Student: The target is a carboxypeptidase regulatory-like domain protein from Bacteriovorax sp. DB6_IX.

Target sequence: MFIALFTTSLLAAPIKGKLYAETKCLKEDTGQLFIAAKSKLIYQIELPPRGSFQVDLPAGEYRVSYIMKNGCSANQTITHKNKAQSMGLKVRK

Starting minibinder: QPKIPLSYAELVEFFLAGQDSDSPEFTREVIRLLENSYVSPGKEDWKEAFIKVLKERVKELEEAAQ

Structure prediction before any mutation:
């Protein structure tokens, strides 16, 4: 029947994220965003310190880390459900 | 003393393991490993940034135990 087809929509849902960087962090123009589960890298995305991202992930526990060469960083663990989710990371020294 | 060569991918893997640990002792061992490593010249700044983040992680873990 169609139960299996509708359960495919539960395999992943989007996470939309926004980086909010202190002005001192803007002396560099980019950094690296890492999204991992249990230390396993899933996404690595190059982003500016006030950039945005969107990724699709199944329900689970994730660590989202952003690091810049100048030492500015942000780090947050999240619990993701089977629905769209938004998050913000505060990038600071 | 010869330092351990690491690829950027290995550097990232060690960083993620150290950041995800709840053991300050384990995270300190990762820091020590990274301090005794070398990477290509274009990646040494990344290694230093990762070490800084891991040192803050150790501080967080020790403060949470208070």

Tutor: All structures and binding effects here come from computed models of the complex, not from measurements.

Student: The first step is Y8S+V12Y in the binder's first helix. Y8 grazes target Q32, F34 and Q44, while V12 rests against F34. What happens?

Tutor: Predicted binding is greatly reduced, with no reliable placement of the binder. Tyrosine may be too large beside target F34, though losing the ring at position 8 could also matter.

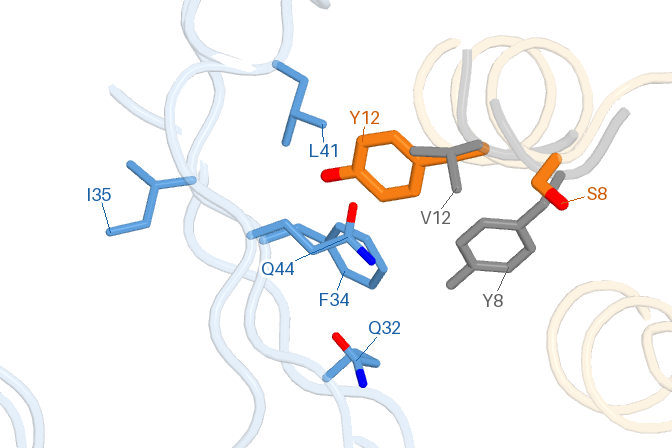
V12Y+Y8S near target Q32, F34 and Q44, with old side chains gray, new ones orange and target residues blue. Each close-up shows one of several predicted models, with close polar atoms joined by dashes; a bond that most other predictions lack is treated as absent in the text.

Student: What about Y8F+D45Y+K52S? Besides Y8, this alters two residues of binder helix 3: D45, against target K69, and K52, which has no steady partner.

Tutor: It is computed to be very unfavorable, and the docking is uncertain. Removing a negative charge beside target K69 may contribute, but no replacement is tested alone.

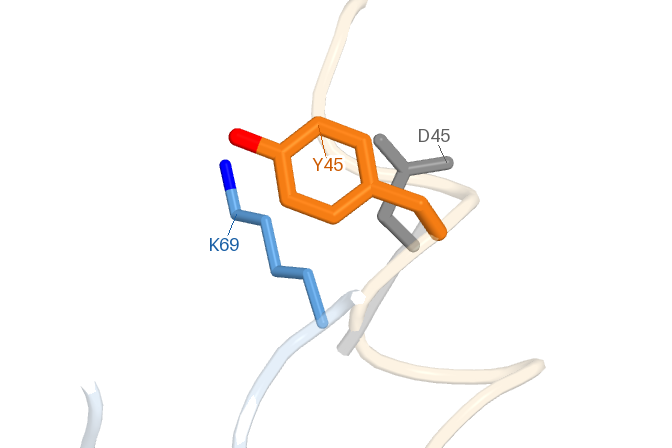
D45Y beside target K69, overlaid on the earlier design's pose.

Student: And Q19D+D20E+W46N? Binder Q19 touches target R63 and hydrogen-bonds to S65. Binder D20 hydrogen-bonds to target S39 and forms a salt bridge with R63. Binder W46 covers target G31, Q32 and I67 through K69.

Tutor: The set is predicted to be strongly deleterious, and no trustworthy complex emerges. Small, polar asparagine probably cannot replace tryptophan's broad packing surface.

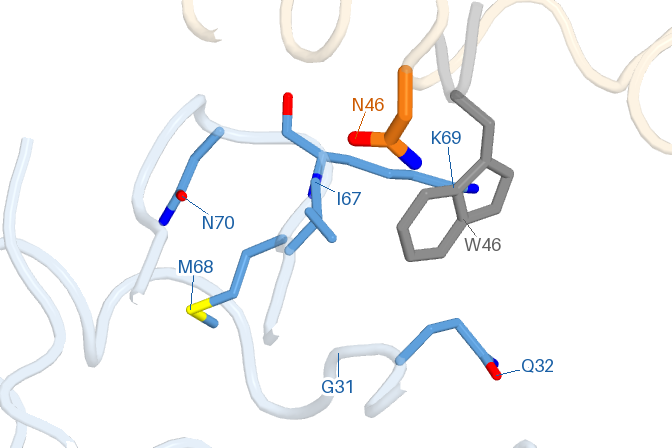
W46N overlaid on the earlier design's pose, near target Q32, I67, M68 and K69.

Student: How does L16M+Q19T+F50H fare? Along with Q19, it changes binder L16, which meets target F34, A36 and L41, and binder F50, which lies against target F34 and I67.

Tutor: Predicted binding is reduced. M16 trades target L41 for R63 and S65, T19 hydrogen-bonds to target R63 instead of S65, and H50 keeps only target I67. Poorer hydrophobic packing may outweigh gains such as a salt bridge from binder D45 to target K69.

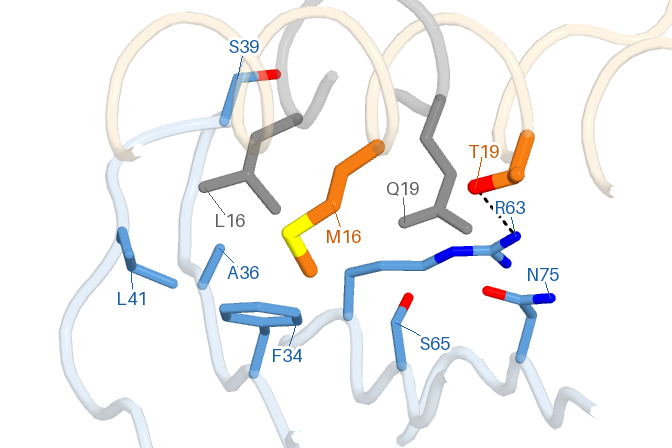
L16M+Q19T among target F34, L41, R63, S65 and N75.

Student: Next is V12F+D45S+F50H, at binder positions touching target F34, K69 and the F34/I67 pair, respectively.

Tutor: This is computed to be highly unfavorable, leaving no dependable pose. Extra bulk at 12 and added polarity at 50 could each disturb the packing around target F34.

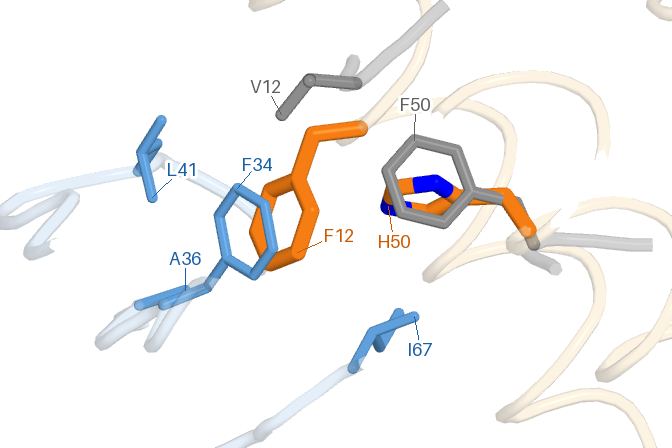
V12F+F50H near target F34, A36, L41 and I67.

Student: What of Y38I+W46Y+R57K? Binder Y38 is in a loop without steady target contact, W46 covers the patch around target M68, and R57 sits near target R63, another positive charge.

Tutor: Predicted binding is essentially unchanged, so the start remains the best design so far. Y46 retains target Q32, M68 and K69, suggesting that a smaller aromatic ring can serve. K57 preserves the like-charge pairing.

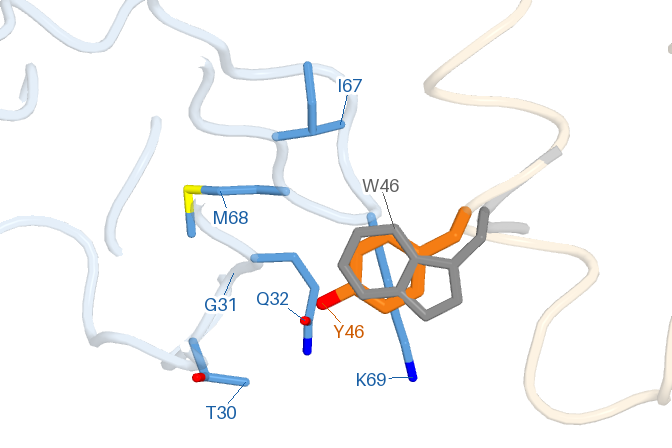
W46Y beside target Q32, I67, M68 and K69.

Student: Then A17T+Q19L+W46E? Binder A17 skims target S39, Q19 bonds to target S65, and W46 spans its usual patch.

Tutor: Together they are predicted to be very deleterious. T17 still skims target S39, L19 contacts target R63 and N75 without the S65 bond, and E46 only brushes target Q32. Losing the aromatic packing is a likely cause.

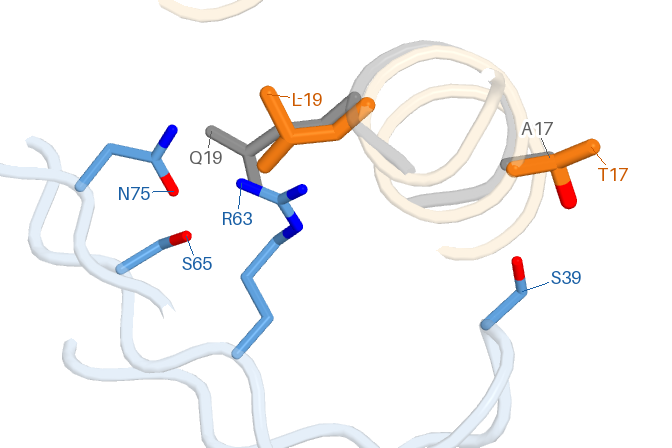
Q19L+A17T near target S39, R63, S65 and N75.

Student: What does L16P+A17G do? These helix 1 residues face target F34, A36 and L41, and lightly S39.

Tutor: Predicted binding is sharply reduced, and the binder cannot be placed with confidence. Proline and glycine both tend to destabilize helices, so this binding face may deform.

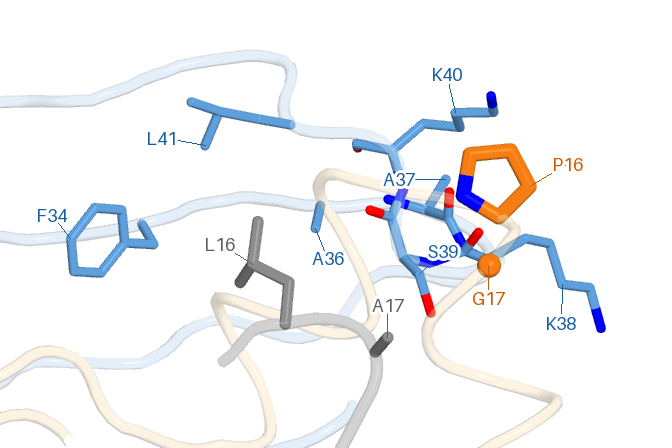
L16P+A17G overlaid on the earlier design's pose, near target F34, A36, S39 and L41.

Student: And L16E+K52H, replacing that same leucine and the binder lysine that lacks a steady partner?

Tutor: The pair is computed to be strongly unfavorable, without a credible pose. Burying a carboxylate against target F34 and L41 would plausibly be costly.

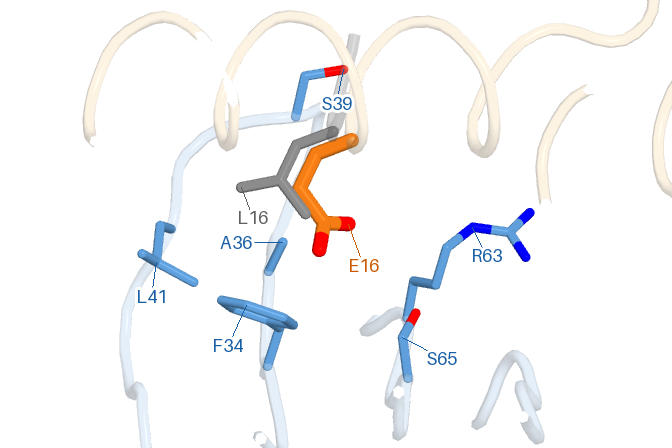
L16E among target F34, A36, L41 and R63.

Student: How about D20A+G42D+W46Y? Binder D20 bonds to target S39 and R63, G42 grazes target K69, and W46 lies across the patch around target M68.

Tutor: Predicted binding is improved, making this the best design so far. A20 rests against target R63, D42 has no lasting contact, and Y46 meets target Q32, M68 and K69. The salt bridge appears dispensable. W46Y also belongs to the earlier neutral set, which hints at the other replacements without isolating either.

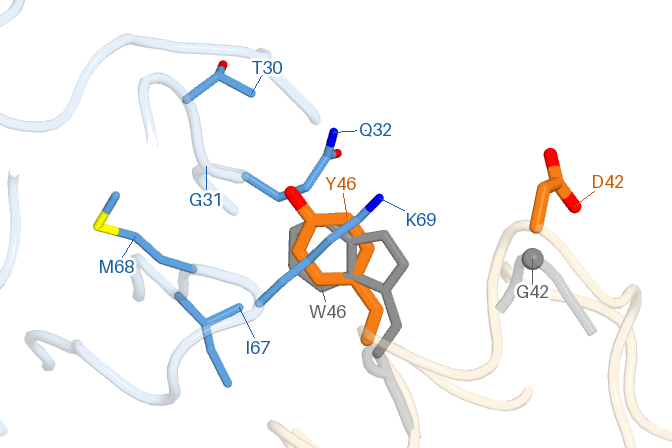
W46Y+G42D near target Q32, I67, M68 and K69.

Student: From that design, the next step is V30I+D45G. Binder V30, in helix 2, has no steady target contact, while D45 leans on target K69.

Tutor: It is predicted to be beneficial, and both replacements carry forward. I30 stays off the target and G45 hardly reaches target K69, so these contacts do not explain the gain.

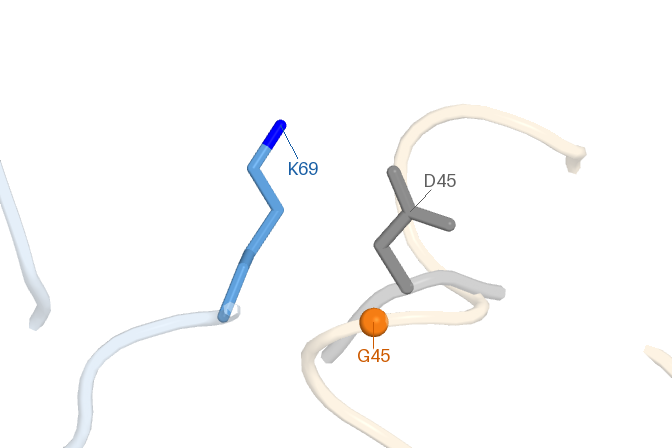
D45G beside target K69.

Student: What about L16F+G45D+F50M? Binder L16 now sits against target S39 and L41, G45 grazes target K69, and F50 meets target F34 and I67.

Tutor: Predicted binding is much reduced. F16 moves onto target F34, A36, R63 and S65, D45 regains target K69, and M50 keeps its predecessor's partners. Binder A20 loses its current neighbors, target K38 and S39, and binder K52 loses a hydrogen bond to the target G71 backbone. The altered packing may shift the whole binder.

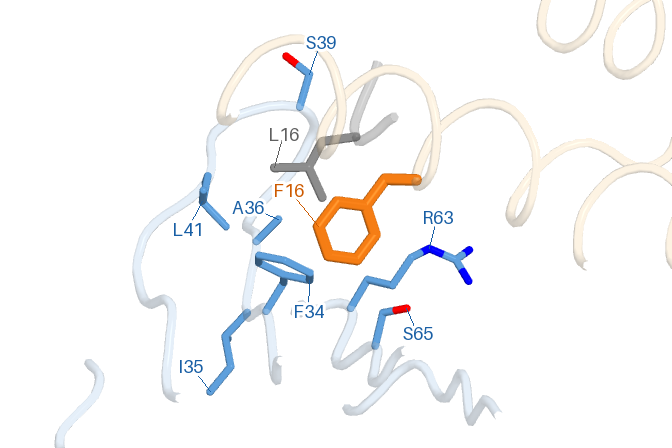
L16F among target F34, A36, S39, L41, R63 and S65.

Student: And Y46W+A49V+R57Q? Binder Y46 covers target Q32 and I67 through K69, A49 brushes target I67, M68 and G71, and R57 is near target R63.

Tutor: That is computed to be very unfavorable, although the like-charge pairing disappears. W46 keeps the same partners and V49 meets target K69, but binder L16 and Q19 lose packing contacts. Added bulk on helix 3 may displace helix 1.

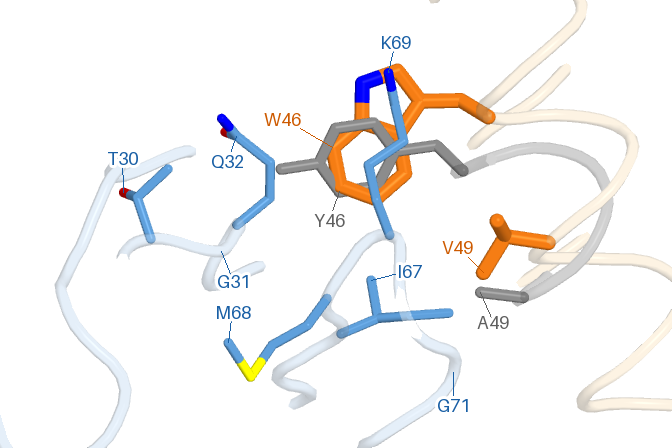
Y46W+A49V near target Q32, I67, K69 and G71.

Student: What happens with E13Q+D22E+F26E? These binder residues, in helix 1, a loop and helix 2, all lack steady target contacts.

Tutor: The combination is computed to be favorable and becomes the best design so far. Only Q13 reaches the target, lightly, at S39 and L41, so direct contacts offer little explanation.

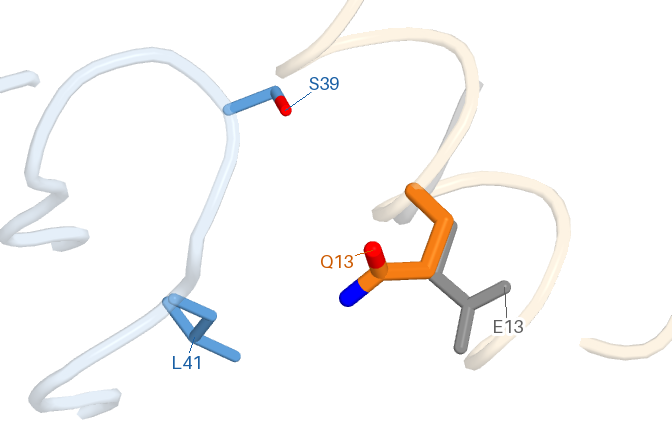
E13Q near target S39 and L41.

Student: How does L16M+A49I+R57W compare? Binder L16 touches target S39 and L41, A49 skims target I67, M68 and G71, and R57 neighbors target R63.

Tutor: It is predicted to be severely deleterious, with no well-defined complex. Crowding at 49 would fit the valine result too, but the other replacements could be responsible.

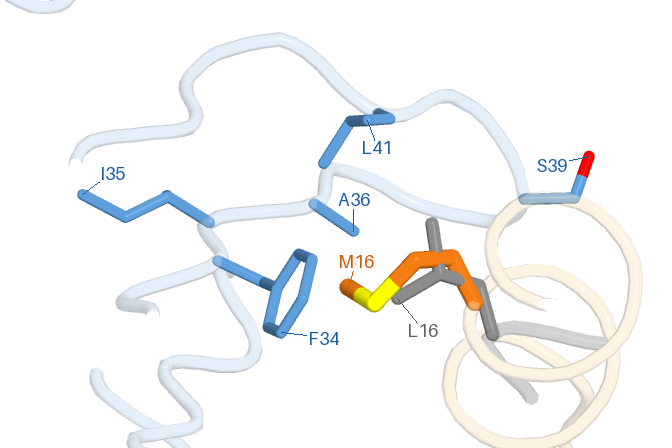
L16M near target F34, A36, S39 and L41.

Student: And Q13D+Q19L+Y46H? Binder Q13 grazes target S39 and L41, Q19 engages target R63 and S65, and Y46 covers target Q32 and I67 through K69.

Tutor: Predicted binding is greatly reduced. D13 has no steady contact, L19 keeps target R63 but loses the S65 bond, and H46 holds only target I67 and K69. The missing bond and smaller ring may both contribute.

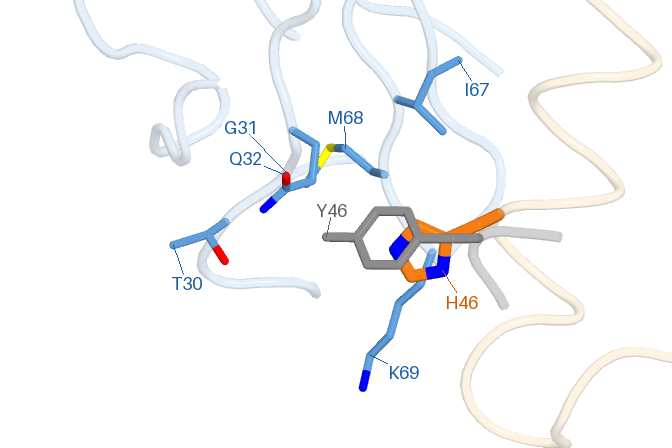
Y46H beside target Q32, I67, M68 and K69.

Student: Which design comes out best overall?

Tutor: The one carrying E13Q+D20A+D22E+F26E+V30I+G42D+D45G+W46Y. Its predicted binding is greatly improved over the start, and its interface is modelled with confidence.

Its sequence: QPKIPLSYAELVQFFLAGQASESPEETREIIRLLENSYVSPDKEGYKEAFIKVLKERVKELEEAAQ

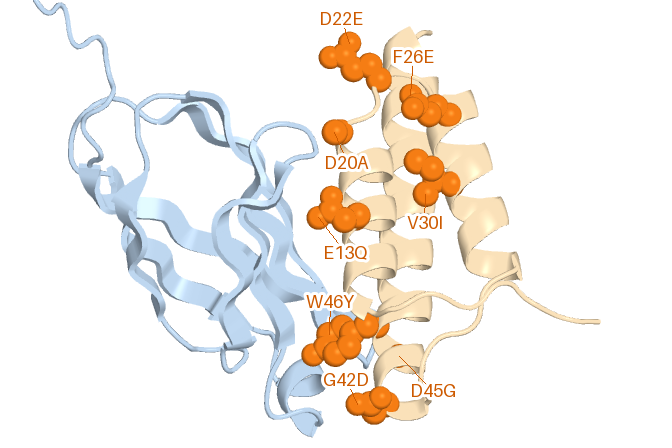
The final complex, with the target pale blue, the binder pale orange and side chains that differ from the start as orange spheres.

Student: So what does this target want from a binder?

Tutor: The predictions favor hydrophobic cover for target F34, L41 and I67, supplied by binder V12, F15, L16 and F50. They favor a broad aromatic at 46, tyrosine in the best design, against target Q32 and I67 through K69. Around that core, binder Q19 hydrogen-bonds to target S65, a small A20 fits beside target K38 and S39, and binder K52 bonds to the target G71 backbone. Acidic residues at 20 and 45 appear unnecessary.

The predictions disfavor sets with aromatics at 12, larger residues at 49, smaller polar or charged residues at 46, or replacements of binder L16, Q19 or F50. Because every step combines replacements, each of these preferences remains an inference.